The target is an SCP2 domain-containing protein from Cytobacillus.

Target sequence: MVSIEELIYHFNQSLRVNDHILMMLKEPIRIRVELEQNLMYLTLDRKRLLIKHTRPLKNYHINIQTTADHFHSLLQGRTSLKKQVDEKHIILKSTFRQLLKLDAIFVLNQK

Starting nanobody, numbered sequentially rather than by an antibody scheme: DVQLVESGGGLVQPGGSLRLSCAASESTIKGLNIAWYRQGPGEQRELVAVIVEENYTVYADSVKGRFTISRDNAKNMVYLLMSNLRPEDTAVYYCNRVHGTPWGQGTQVTVSS

A model of the two together, with the target as the first chain:
């Protein structure tokens, strides 16, 4: 099984060369991910790309509830956020503006 | 590959407006992520605007508030509406799929008194 750290590394390699996505990342996005029984605290910005933190952040733009398999597929560029939400594989809590932004990022990251 | 053709460029005075068109002839543009780029004299091609899927748009800071990218799937077109044009907007403008090749010939926009 591929570790989340390895998935983040490959995701960041894809982002680093994608100017269309980088143009969208001027401000940090704070993301909380609930994977069944595990929590992850992530930030995504132009400078550091996707970073997993060991401690909770003070607040979040986006809360994601899903399974490890579906989250891994999203990071691998195999699917889009909108598709996963429509198929009820991901429960998302965010503003509408942040939903559209995050979905566009994952759409542009699809292969 | 999808072949896209740019049109609508021209000579315009500062403060003027132009609408550029990006057309596909033998392929549908529906479902594609399309971007406009520009290349000024002696400069590298730069990203100007992108439309993701149906309606998510992102703009370079230099054009935000002045340019609008849009799509019309029925006409198989993407547009770039440029308003309040400035001399520094002078460039050859290109449209392409995000990550697409090949590049079209582009369309020249010249903003001059």

Every structure and every effect on binding described here comes from computation, not from experiment.

The first trial, V52I+Y56F in the binder's CDR2, sends predicted affinity down sharply. The longer I52 still meets target A104 and L108 but gives up V107, while F56, lacking the hydroxyl, keeps target L100, K101 and A104 but loses M24. Both swaps add hydrophobicity yet shed contacts, which suggests a poorer fit, though neither can be blamed alone.

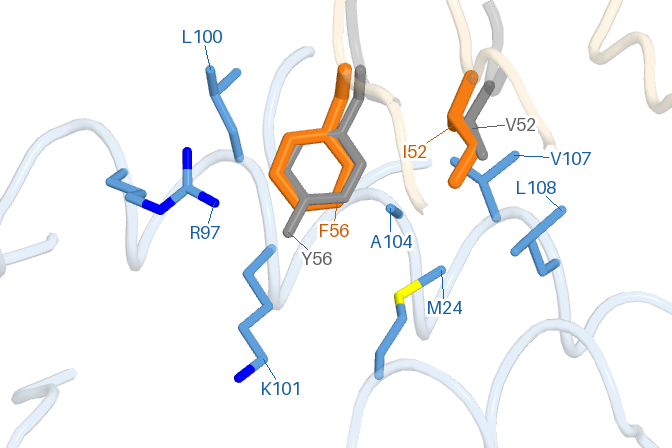
V52I+Y56F, with old side chains in gray, new ones in orange and target residues, including M24, A104 and V107, in blue. Throughout, dashed lines are the polar contacts of just the one model drawn; the text counts only contacts that most of the models share.

N33Y, in CDR1, comes out far behind in the prediction. The original asparagine rests against target L108, whereas the tyrosine variant has no reliable placement on the target. The ring is probably too large for this spot.

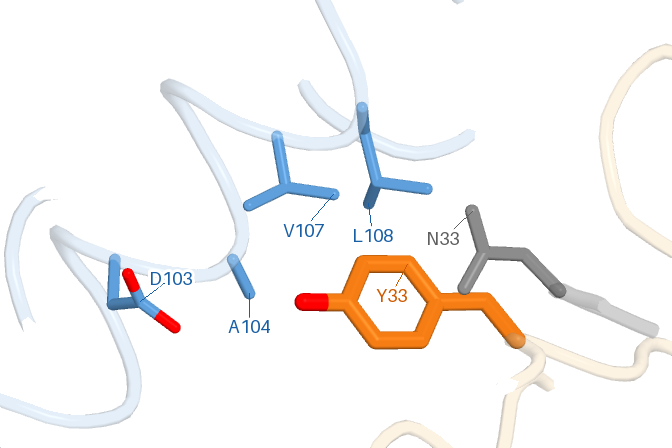
N33Y beside target D103, A104, V107 and L108.

With Y56Q+V58Y, predicted affinity is essentially unchanged, and the starting sequence remains the working design. Q56 retains only target L100, while Y58 keeps the valine's contacts with target M23 and M24 and extends to K101. A ring gained at one CDR2 position may offset a ring lost at the other.

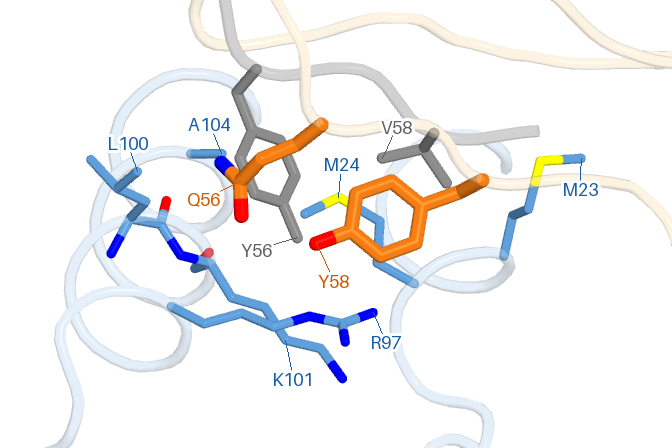
Y56Q+V58Y among target M23, M24, L100 and K101.

N33I+V98L makes a much poorer predicted binder. In the working design, N33 and the CDR3 residue V98 both touch target L108, and V98 also meets target H20. With both swapped, the complex cannot be modelled with confidence, possibly because of crowding around L108.

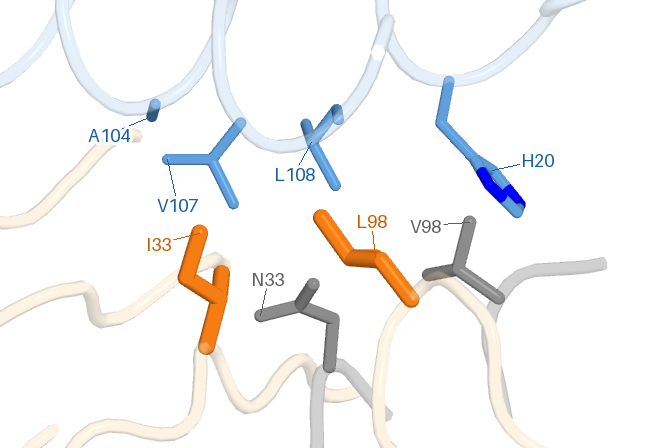
N33I+V98L with target H20, A104, V107 and L108.

Next comes E54Y+Y59H, in CDR2, and predicted affinity rises. The binder's E54 has no lasting partner, but Y54 lies against target K82 and L100, whose hydrocarbon portions suit an aromatic face. Position 59 only grazes target M23 and K26 with either side chain. The new ring is the likelier cause, although the trial does not separate the two. Both swaps enter the working design.

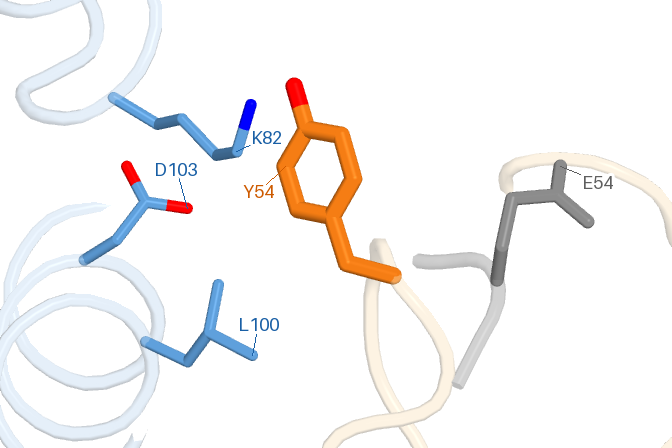
E54Y next to target K82, L100 and D103.

Predicted affinity falls steeply with V98E. The valine sits against target H20 and L108, and glutamate leaves the binder without a dependable binding position. Burying a carboxylate beside a leucine would strip it of water, a plausible source of the loss.

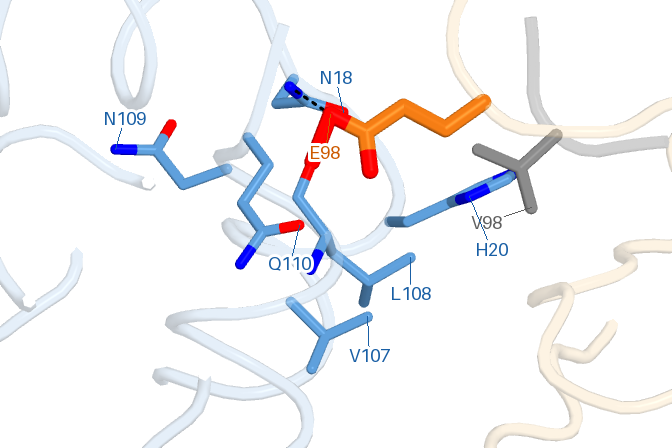
V98E amid target N18, H20, V107 and L108.

The V58T+V98F trial ends far behind in the prediction. One swap brings a hydroxyl to where valine touches target M23 and M24, and the other brings a bulky ring to target H20 and L108. No trustworthy arrangement emerges, so the contacts cannot apportion the loss.

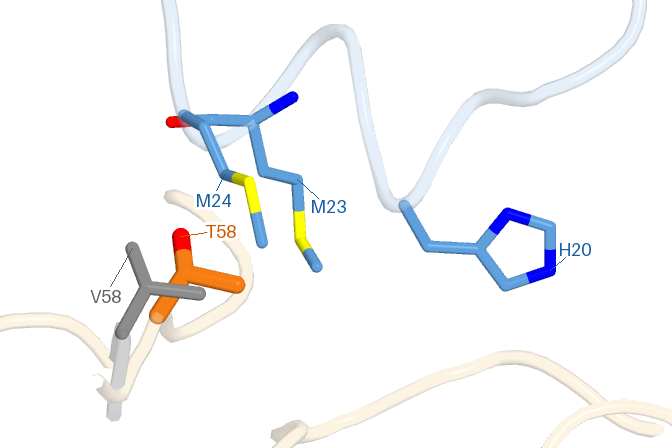
V58T near target H20, M23 and M24.

Y56G+V58T is a much poorer predicted binder than the working design. Glycine removes the side chain that spans target M24, L100, K101 and A104 and may loosen CDR2, while threonine adds polarity beside the target's methionines. The binding geometry is too uncertain to show which matters more.

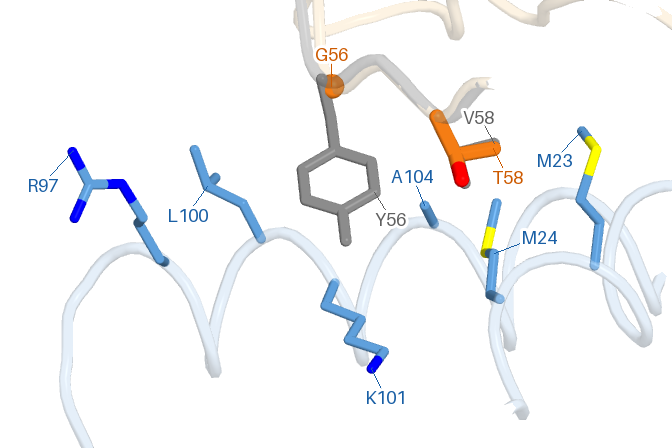
Y56G+V58T laid onto the earlier design's pose, with target M23, M24, L100 and A104.

For N33Y+V58L, predicted affinity falls a long way. The binder shifts: Y33 leaves target L108 for A104 and V107 and hydrogen-bonds to D103, while L58 keeps target M24 but not M23. Salt bridges form from binder E53 to target K82 and from binder D61 to target R46, but binder V52 loses target A104 and L108. The new polar links apparently do not repay the lost nonpolar fit.

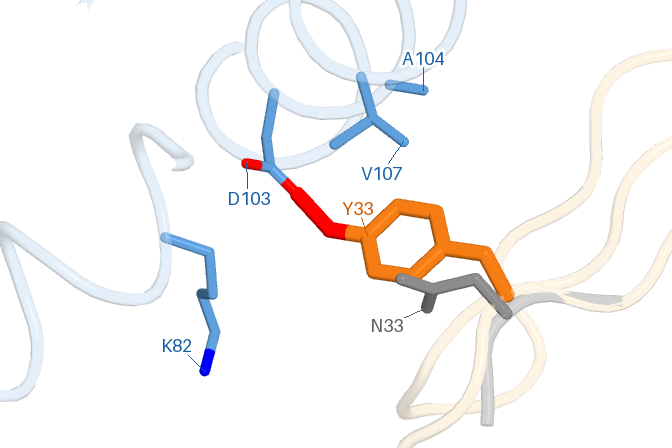
N33Y with the old binder laid onto the new pose, beside target K82, D103, A104 and V107.

Y56Q+V98L comes out far behind the working design in the prediction. Glutamine replaces the broad ring at 56, this time with no tyrosine added at 58, and leucine lengthens the side chain facing target H20 and L108. The modelled complex is too unsettled for new contacts to be read.

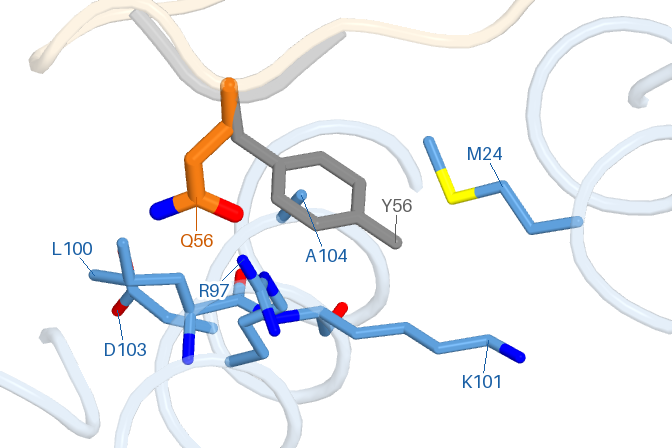
Y56Q laid onto the earlier design's pose, near target M24, L100, K101 and A104.

Y54L+Y56L brings a large fall in predicted affinity. L54 reaches target K82 and L100 just as tyrosine does, but L56 keeps only target L100 and K101, releasing M24 and A104. The contacts point toward position 56, without clearing the swap at 54.

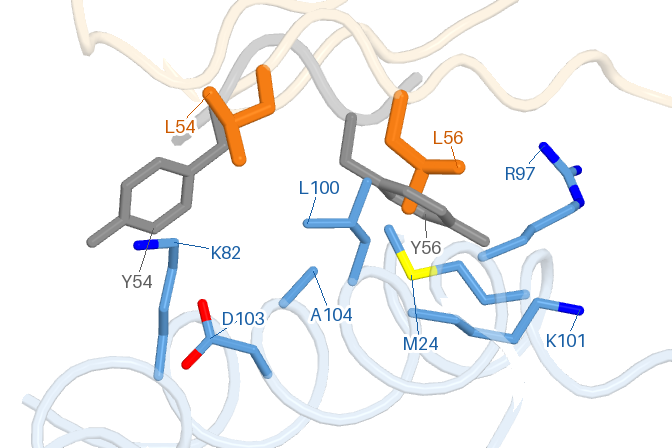
Y54L+Y56L among target M24, K82, L100, K101 and A104.

Y56L alone also gives a much poorer predicted binder. Of the tyrosine's target partners, leucine holds only K101, losing M24, L100 and A104. This swap is therefore enough to cause a large loss, and hydrophobic character by itself does not appear to satisfy the site.

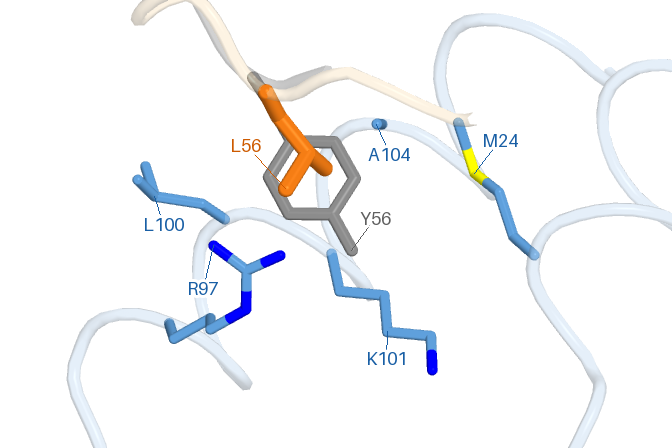
Y56L facing target M24, L100, K101 and A104.

E53L, in CDR2, finishes about level in the prediction and is not carried forward. It removes a negative charge close to target D103, but the leucine finds no steady partner. Elsewhere, binder V50 gains target M23 and binder Y56 loses target A104. Any relief of repulsion seems small or cancelled out.

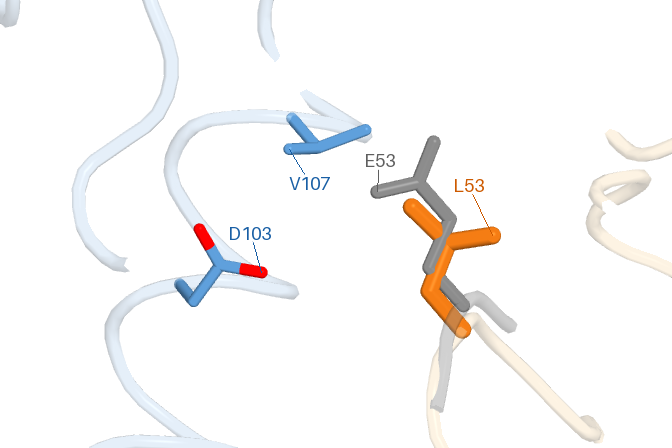
E53L beside target D103 and V107.

N33P+V58A comes out ahead in the prediction. P33 preserves the contact with target L108, and the smaller A58 keeps target M24 while letting go of M23. Binder V50 moves from target H20 to M23, the backbone of binder H59 hydrogen-bonds to target K26, and binder E53 no longer lies close to target D103. Proline may steady CDR1 and alanine may let CDR2 settle closer, but their shares are unknown. The working design takes both swaps.

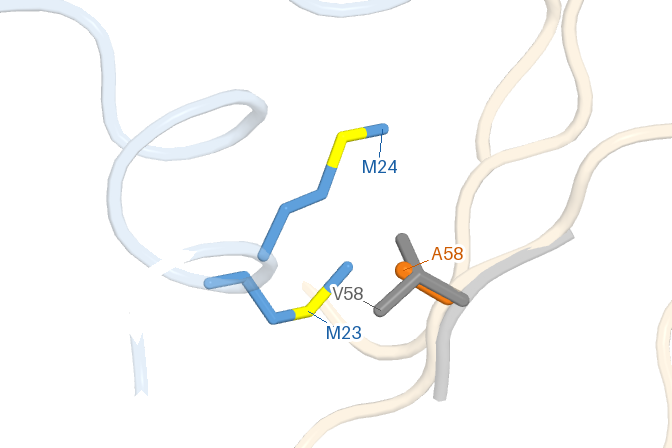
V58A with target M23 and M24.

With Y54F+Y56R, predicted affinity falls heavily. Phenylalanine drops the hydroxyl from the ring beside target K82 and L100. Arginine puts a positive charge where the binder's Y56 now touches target R97 and K101, among others. Repulsion is a reasonable guess, though there is no convincing model of the complex to check it against.

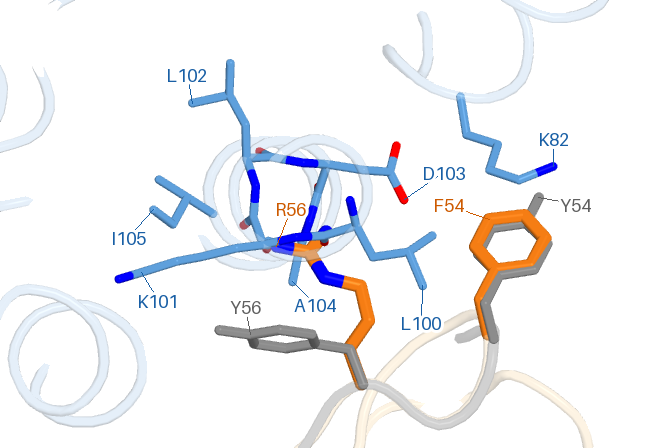
Y54F+Y56R laid onto the earlier design's pose, with target K82, L100, K101 and A104.

V98L on its own is a far poorer predicted binder. Leucine touches the same target residues as valine, H20 and L108, but the binder's framework residue Y37 stops leaning on H20, and binder V50 returns to it. The contacts explain little of so large a loss; perhaps the longer, differently branched side chain disturbs the fit around the histidine.

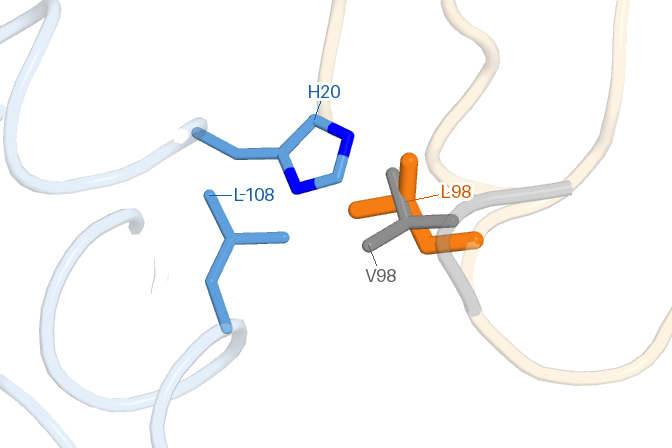
V98L beside target H20 and L108.

A58L+V98N lands far behind in the prediction. Leucine adds bulk where alanine meets target M24, and asparagine offers a polar amide where valine meets target H20 and L108. Either could be unwelcome, and the variant's position on the target is too doubtful to decide.

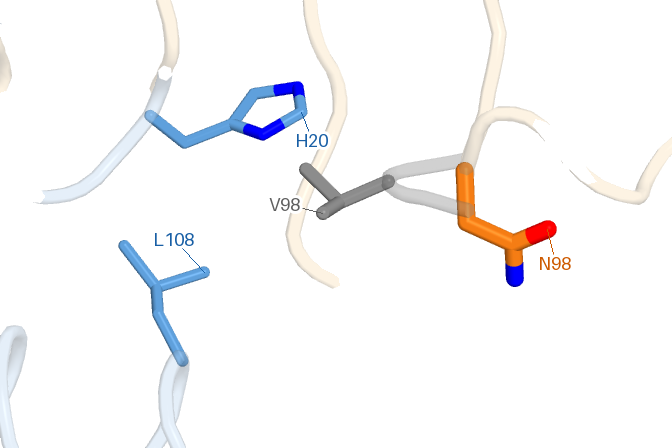
V98N laid onto the earlier design's pose, with target H20 and L108.

Y56T yields a better predicted binder and joins the working design. Threonine gives up target R97, L100 and K101 but retains M24 and A104, both of which leucine lost. Binder V52 gains target M24, and binder A58 takes over target M23 from V50, although binder E53 is again near target D103. A short, branched side chain may let its neighbours close in, making the ring's wider reach unnecessary.

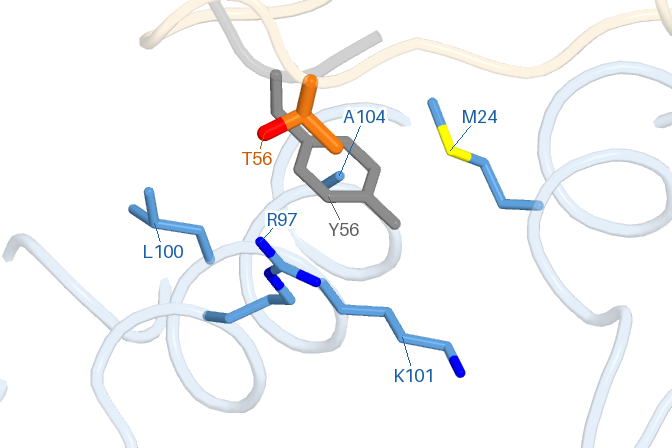
Y56T among target M24, R97, L100, K101 and A104.

With H99D, in CDR3, predicted affinity falls sharply. The histidine hydrogen-bonds to target N18, whereas the aspartate forms a salt bridge with target K101 in a different binding arrangement. That bridge comes in place of the original fit and evidently does not make up for it.

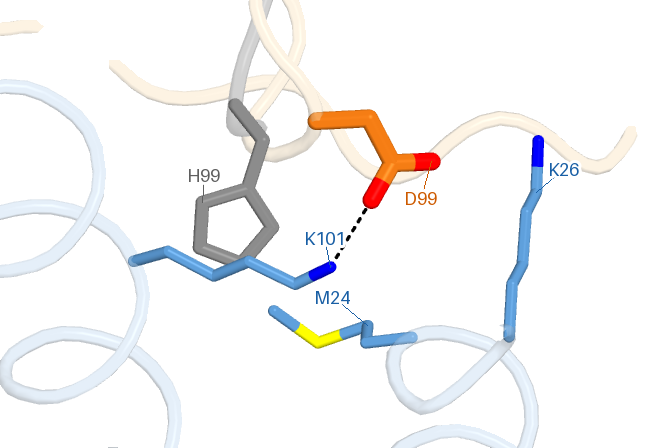
H99D with the old binder laid onto the new pose, near target M24, K26 and K101.

The best design overall carries N33P+E54Y+Y56T+V58A+Y59H. It is a far better predicted binder than the starting nanobody, and its interface is modelled with confidence.

Final sequence: DVQLVESGGGLVQPGGSLRLSCAASESTIKGLPIAWYRQGPGEQRELVAVIVEYNTTAHADSVKGRFTISRDNAKNMVYLLMSNLRPEDTAVYYCNRVHGTPWGQGTQVTVSS

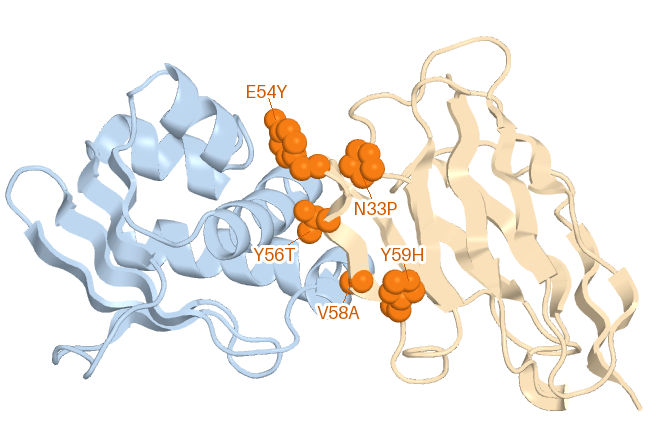
The whole final complex, with the target in pale blue, the binder in pale orange and side chains that differ from the start as orange spheres.

Against this target, the predictions favor compact side chains over the largely nonpolar helical surface formed by H20, M23, M24, A104, V107 and L108. Binder P33, V52 and V98 gather around target L108, with V52 also reaching M24, A104 and V107. Binder T56 covers target M24 and A104, and binder A58 covers both methionines. Valine appears especially well suited to position 98, where every replacement tried, alone or paired, is far behind in the prediction. An aromatic ring finds a place at binder position 54, against target K82 and L100. Of the retained swaps, only Y56T is shown to help by itself.

The predictions also favor keeping the surrounding contacts: binder Y37, L47 and V50 around target H20, with Y37 supplying a hydrogen bond; binder H99 bonded to target N18; and the binder's D61 carboxylate and H59 backbone engaging target K26. They argue against tyrosine at 33, leucine at 56, extra length at 98 and negative charge at 98 or 99, and they show no benefit from replacing the charge at 53 with leucine. Added hydrophobicity or a new salt bridge is no guarantee of higher predicted affinity here, where shape seems to count for more.